Designing a nanobody against Lsm3

The target is U6 snRNA-associated Sm-like protein Lsm3 from Anaeramoeba flamelloides: MTFNQPLDLVGLCLGEEVLVKLRGNREVQGILTSYDEHTNLLITKAKETAISVTVDPNTNEEIEERTTRSIPSLFVRGDLVIIIAPPKVKQM

The starting nanobody, numbered sequentially like the target, is: QVQLQESGGGLVQAGGSLRLSCAASGTFDSNSPMGWYRQAPGKEREFVATISSGGRTKYADSVKGRFTISRDNAKNTVYLQMNSLKPEDTAVYYCAVIPGIDIARNRLYQYWGQGTQVTVSS

The two are predicted to dock like this:
């Protein structure tokens, strides 16, 4: 079992860019500037992406829409945090 | 998609040293922390050490002062220098890439290598 280490490993991300998956179909990418024992996060240079799903009434297909906004400093409540990860690296 | 190959294990006398290496290949997030875990017979796999892409380290208490983790980001390779080895360090050592921390489930997302055996004789 390795779950007693997750909070300690969040500290490895301090000062680094992270992707944070939040409840409510939202993601935040930015610099992990601080965190506490409850995984409350301060993300600077944050880019928040909200994902909404609508159903096309004619085809019954799900349509995924993404909206993004930039926030210089964002406080994230720990109870909203699902995953903390490095941002994805895209090869061009 | 990620492939991890450990090397450097073997048999060593107590008090001795070994250096483990692990090369990562394939598609993975190069910003991911890398690390080492170990599993002794009949026990669960346990954390040994991790290092972020920026060089921040974390060690299990049982190995602090004896083990040193380092990485070469250009080669996607992580190293574990193991000094002052004890019989209790005997285990299969696994290289890991840690692309995510699952806070909600209190777990780590991890990719593992196949492991390299370290045996420390008394």
């Amino acid at each position: 079992m390795t779950f007693n280490q997750p909070l300690d490993l969040v500290g490895l991300c301090l000062g680094e860019e992270v992707l944070v998956k939040l409840r409510g179909n939202r993601e935040v990418q930015g610099i992990l500037t601080s965190y506490d024992e409850h995984t409350n996060l301060l993300i600077t240079k944050a880019k928040e992406t909200a994902i909404s799903v609508t159903v096309d009434p004619n085809t019954n297909e799900e349509i995924e829409e993404r909206t993004t906004r930039s926030i210089p400093s964002l406080f994230v409540r720990g109870d909203l945090v699902i995953i903390i990860a490095p941002p994805k690296v895209k090869q061009m | 998609q990620v492939q991890l190959q450990e090397s450097g294990g073997g048999l060593v006398q107590a008090g001795g040293s070994l250096r483990l290496s692990c090369a990562a290949s394939g598609t993975f997030d190069s910003n991911s922390p890398m690390g080492w875990y170990r599993q002794a017979p009949g026990k669960e796999r346990e954390f040994v050490a991790t290092i972020s892409s920026g060089g921040r380290t974390k060690y299990a208490d049982s190995v602090k002062g004896r083990f040193t983790i380092s990485r070469d980001n250009a080669k996607n390779t992580v190293y574990l220098q193991m000094n002052s080895l004890k019989p209790e360090d005997t285990a299969v050592y696994y290289c890991a890439v840690i692309p995510g921390i699952d806070i909600a489930r209190n777990r780590l997302y991890q990719y593992w290598g196949q492991g390299t055996q370290v045996t420390v004789s008394s």

All structures and binding effects here are computed predictions, not experimental measurements.

Round 1. Binder K58 in CDR2 rests against target D8, and binder R107 in CDR3 grazes target P6. How is predicted binding affected by K58R/R107P?

Result: Negatively. The variant cannot be placed reliably on the target. Proline may restrict the CDR3 backbone, but either change could be responsible.

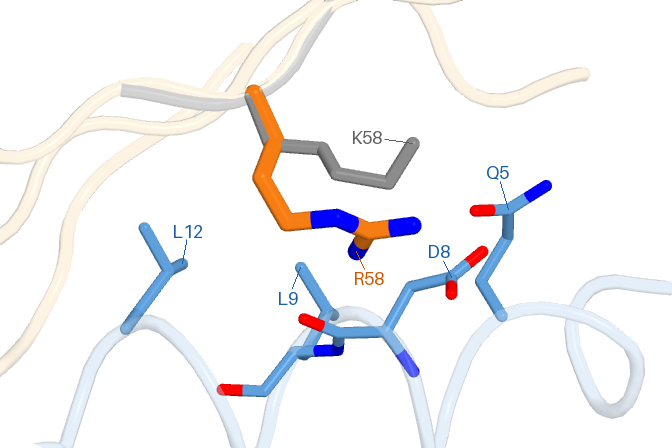
K58R is overlaid on the earlier pose near target Q5, D8, L9 and L12, with the old side chain gray, the new one orange and the target blue. Dashes in these pictures mark polar contacts in a single prediction; some don't hold up in repeat predictions, and the text doesn't count them.

Round 2. In CDR3, I101 contacts target P6, L9 and V10, while I103 contacts target T39, V81 and I84. Their backbones hydrogen-bond to those of target I84 and I82, respectively. Is I101D/I103T an upgrade or a downgrade?

Result: A predicted downgrade, with no dependable pose. Charged and polar side chains probably suit this largely hydrophobic surface poorly.

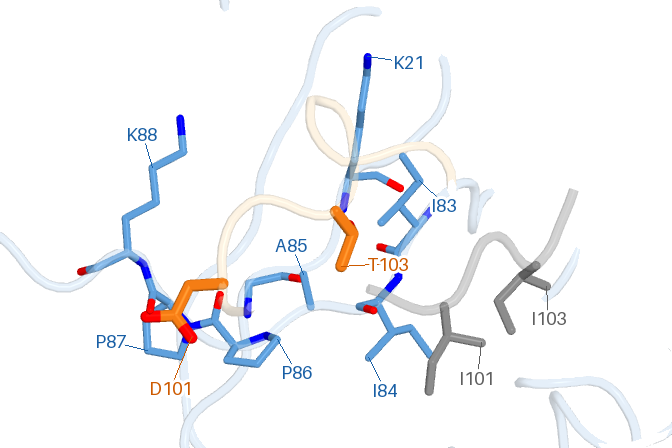
I101D/I103T is overlaid on the earlier pose, with target I83, I84, A85 and P86.

Round 3. Binder G100 lightly touches target I84 and A85, and binder I103 lies against target T39, V81 and I84. Does G100L/I103L raise predicted binding?

Result: It doesn't; it lowers it, and the pose is uncertain. Leucine keeps position 103 hydrophobic, so the cause may be its different branching, or the loss of a small, flexible glycine at 100.

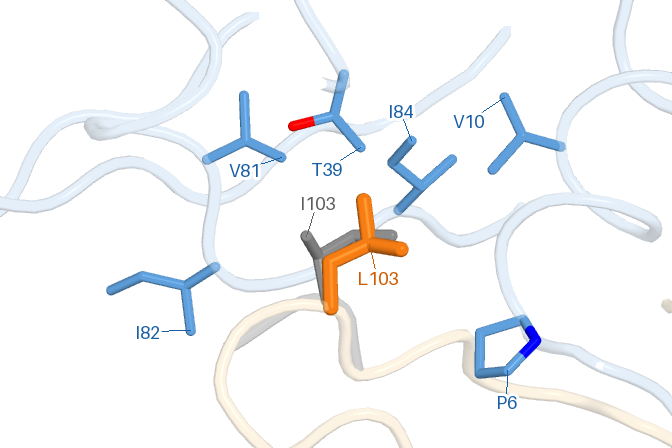
I103L is shown with target T39, V81, I82 and I84.

Round 4. Binder D102 skims target I82 and I83, next to the backbone bond between binder I103 and target I82. Is D102E/I103P a good idea or a bad idea?

Result: A bad idea; modelled binding drops, and no clear pose emerges. Proline lacks an amide hydrogen and could disrupt backbone pairing with the target strand, although D102E may contribute.

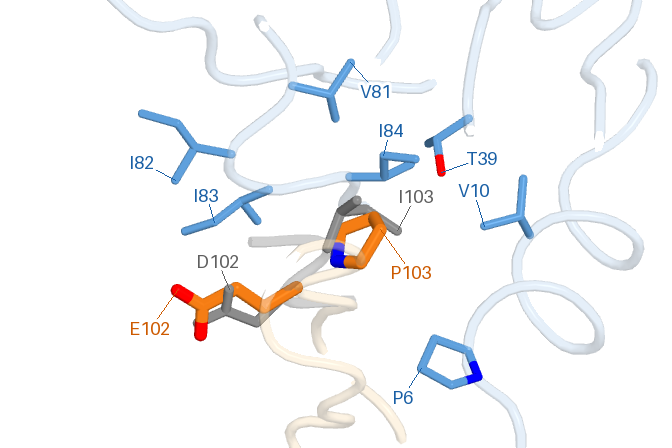
D102E/I103P is shown with target V81, I82, I83 and I84.

Round 5. N31 in CDR1 brushes target P86, P87 and V89, and R56 in CDR2 leans on target L12. How is predicted binding affected by N31F/R56Y?

Result: Negatively, so the starting design remains the template for further changes. Without a reliable pose, contacts cannot explain the loss.

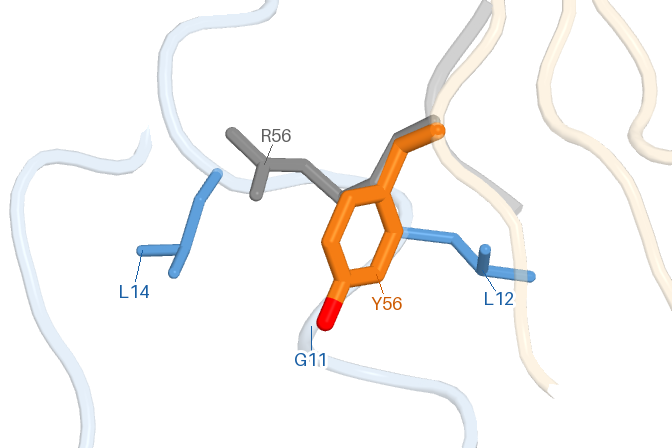
R56Y is shown with target G11, L12 and L14.

Round 6. Binder P99 grazes target A85 and P86, while binder I101 sits against target P6, L9 and V10. Is P99V/I101L an upgrade or a downgrade?

Result: A predicted upgrade, and it becomes the template. L101 keeps the old contacts and backbone bond and now also packs against target I84, while binder L108 gains target N4. V99 stays marginal. Leucine may fit the patch better, or removing proline may relax the loop; the pair shares the credit.

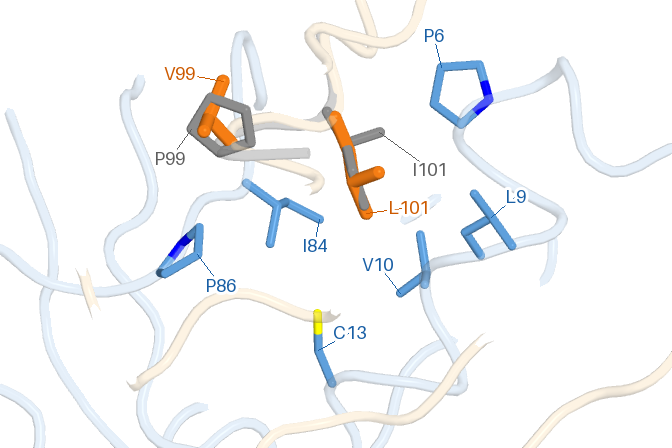
P99V/I101L is shown with target P6, L9, V10, I84 and P86.

Round 7. In this template, binder K58 lies against target F3 and L12. Does K58L raise predicted binding?

Result: It does, and the template adopts it. L58 keeps only the L12 contact, so the gain may come from putting an uncharged, hydrophobic side chain beside that target leucine.

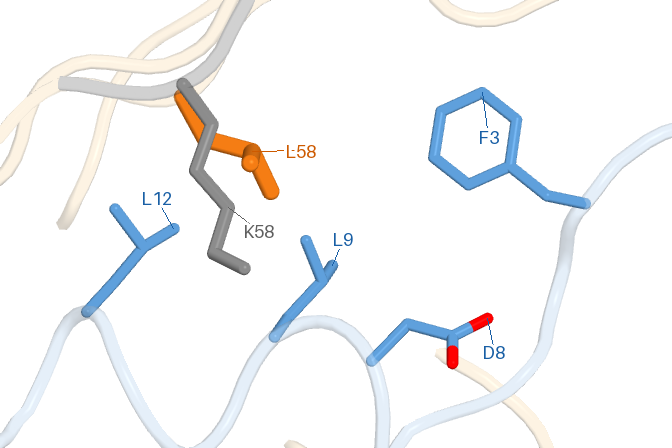
K58L is shown with target F3, D8, L9 and L12.

Round 8. Binder G100 makes glancing contact with target I83, I84 and A85. Is G100A a good idea or a bad idea?

Result: Neither, really. Predicted binding holds steady, and the template keeps glycine. Alanine makes the same faint contacts, while binder D102 loses its packing against target I83. A methyl group seems tolerable but unhelpful.

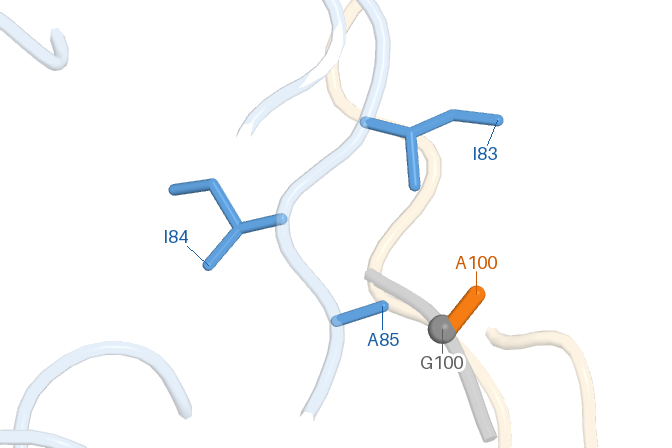
G100A is shown with target I83, I84 and A85.

Round 9. T57 in CDR2 only just reaches target L12. How is predicted binding affected by T57V?

Result: It isn't, really, and the template is unchanged. V57 has no consistent target contact, so its added hydrophobicity probably goes unused.

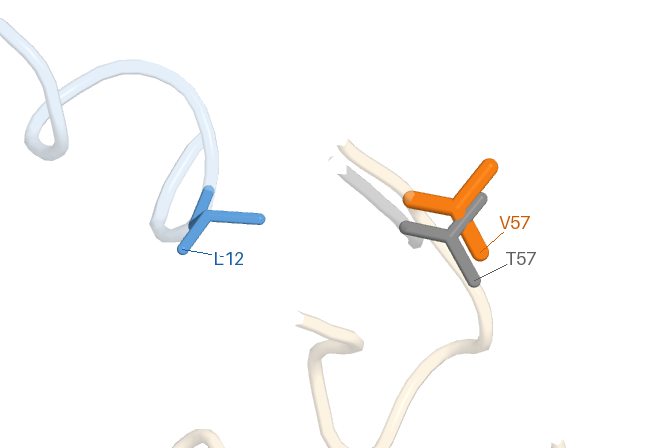
T57V is shown with target L12.

Round 10. L108 in CDR3 nestles against target N4, Q5, P6 and L9. Is L108W an upgrade or a downgrade?

Result: A large predicted downgrade, with no trustworthy pose. Tryptophan is probably too bulky for the space leucine fills at the start of the target helix.

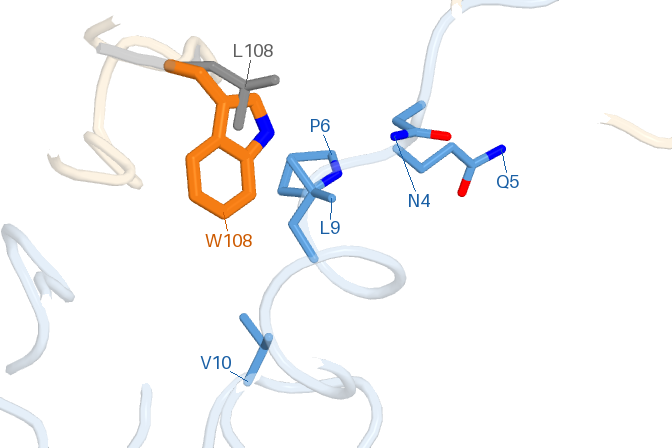
L108W is shown with target N4, Q5, P6 and L9.

Round 11. G26 in CDR1 has no lasting contact with the target. Does G26K raise predicted binding?

Result: It doesn't; computed binding is flat, and the change is dropped. Binder N31 gains contact with target P87, but the lysine finds no partner, which may be why it matters little.

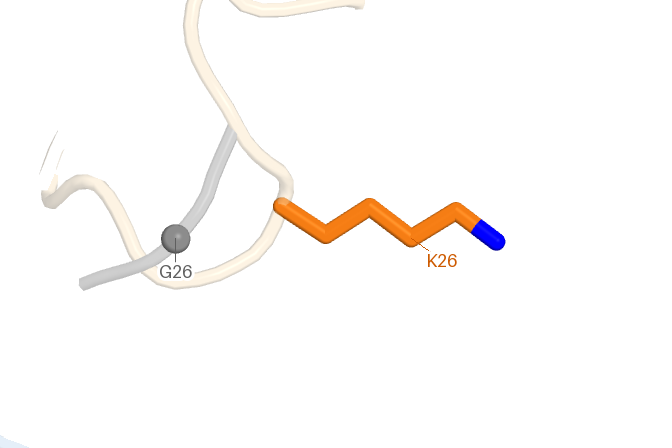
G26K is shown with the old binder overlaid on the new pose and no target residue near enough to draw.

Round 12. Binder N31 brushes target P86, P87 and K88, and binder V99 brushes target A85 and P86. Is N31R/V99P a good idea or a bad idea?

Result: A bad idea; expected binding drops. R31 packs against target P86 and P87 and hydrogen-bonds to the P87 backbone, P99 remains peripheral, and binder D102 loses its packing with target I83. Restoring proline may disturb CDR3, though its effect cannot be separated from the arginine's.

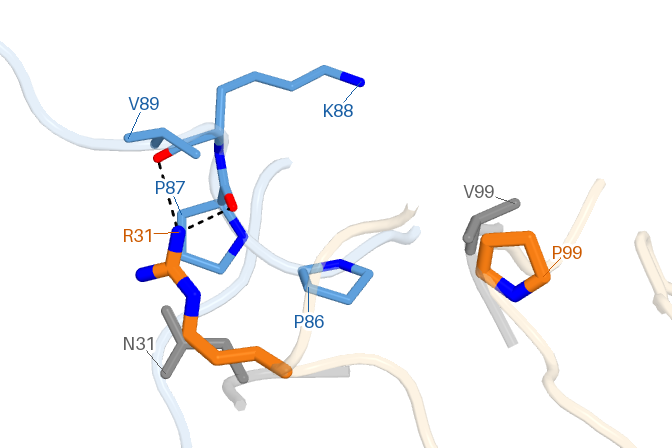
N31R/V99P is shown with target P86, P87, K88 and V89.

Round 13. D29 in CDR1 touches target V89, and binder L101 covers target P6, L9, V10 and I84. How is predicted binding affected by D29W/L101E?

Result: Very negatively. W29 contacts target K88 instead. E101 keeps the I84 backbone bond and hydrogen-bonds to the target L9 backbone, but packs only against L9 and sits near negatively charged target D8. Binder P33 and I98 gain contacts, but binder D102 loses target I83, and binder A104 loses its packing and backbone bond with target I82. Charge repulsion and lost hydrophobic packing are plausible causes, though W29 may share the blame.

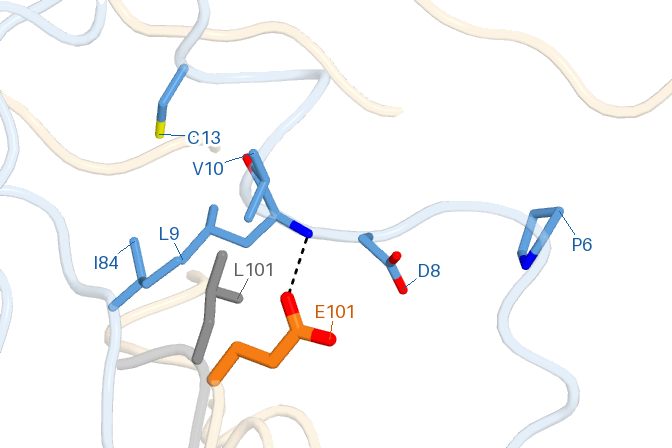
L101E is shown with target P6, D8, L9, V10 and I84.

Round 14. Binder G100 skims target I83, I84 and A85, while binder L101 occupies the patch of target P6, L9, V10 and I84. Is G100Q/L101K an upgrade or a downgrade?

Result: A large predicted downgrade, and the pose is unresolved. Together with rounds 2 and 13, this suggests the patch disfavors either charge, although each of these variants carries a second change.

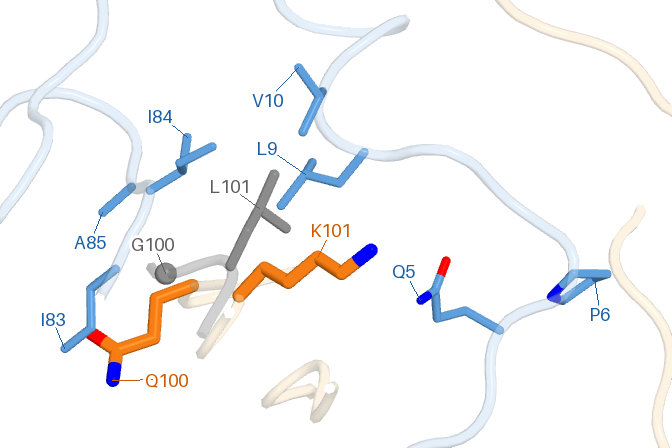
G100Q/L101K is shown with target P6, L9, V10, I83, I84 and A85.

Round 15. Binder D29 rests on target V89, and Q110 in CDR3 makes no regular target contact. Does D29S/Q110I raise predicted binding?

Result: It does, and both changes enter the template. S29 packs against target P86 and hydrogen-bonds to the backbone of target P87, which binder N31 now also packs against. I110 still has no steady partner. The small serine may let CDR1 settle closer, but an indirect effect of I110 is possible.

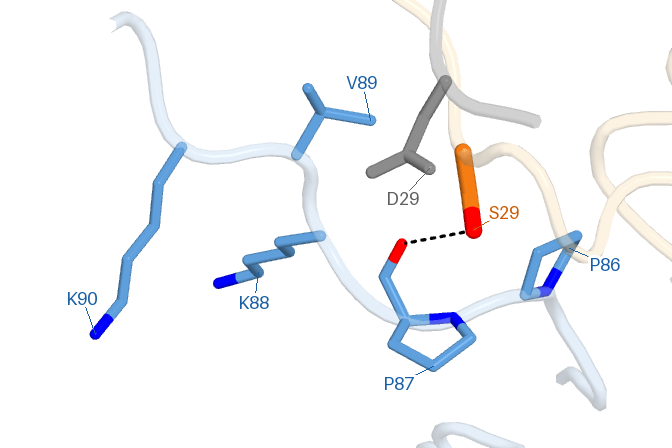
D29S is shown with target P86, P87, K88 and V89.

Round 16. S52 in CDR2 touches target L12, and binder L101 contacts target P6, L9, V10 and I84. Is S52R/L101Y a good idea or a bad idea?

Result: A bad idea; predicted binding drops steeply, with no reliable pose. Both replacements are larger, and either could crowd the interface.

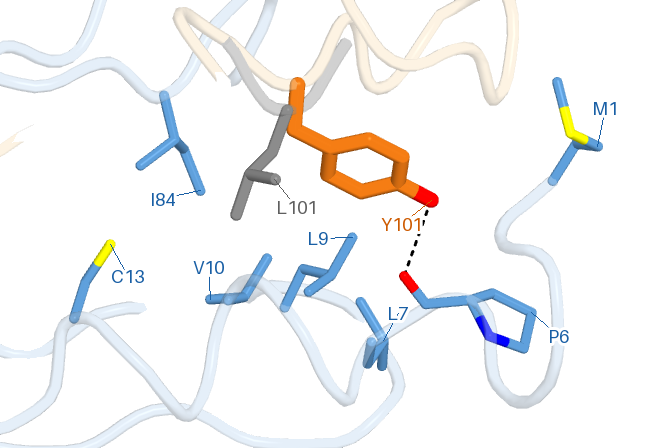
L101Y is shown with target P6, L9, V10, C13 and I84.

The best design is the round 15 template, carrying D29S/K58L/P99V/I101L/Q110I. It has a confidently modelled interface and is predicted to bind far better than the start: QVQLQESGGGLVQAGGSLRLSCAASGTFSSNSPMGWYRQAPGKEREFVATISSGGRTLYADSVKGRFTISRDNAKNTVYLQMNSLKPEDTAVYYCAVIVGLDIARNRLYIYWGQGTQVTVSS

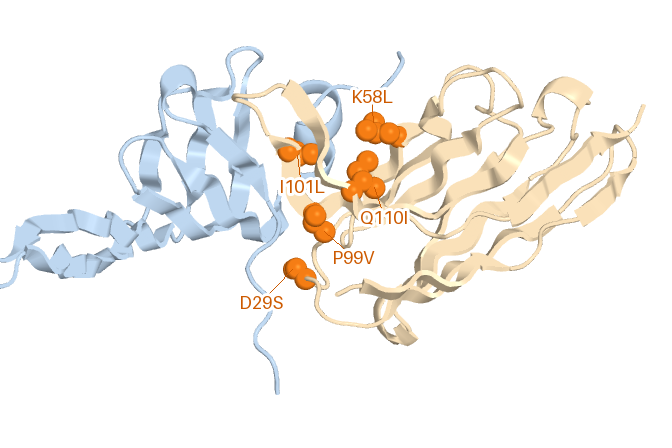
The final complex shows the target in pale blue and the binder in pale orange, with side chains that differ from the start as orange spheres.

The predictions favor an interface carried by CDR3, with the backbones of binder 101, 103 and 104 paired to target I82 and I84. They favor medium-sized aliphatic side chains here: leucine at 101 against target P6, L9, V10 and I84, isoleucine at 103 against target T39, V81 and I84, and leucine at 108 at the start of the target helix. In CDR2, leucine beats lysine at 58, beside target L12. In CDR1, a small hydrogen-bonding serine at 29 appears to suit target P86 and P87. The gains with binder S29 and L101 come only alongside I110 and V99, respectively, so those pairs are best kept together.

The predictions argue most directly against tryptophan at binder 108. Paired changes also caution against charge or an aromatic ring at 101, replacing I103, proline at 99 or 107, and large residues at 31 or 52. The single changes at the binder's fringe positions 26, 57 and 100 bring no predicted benefit.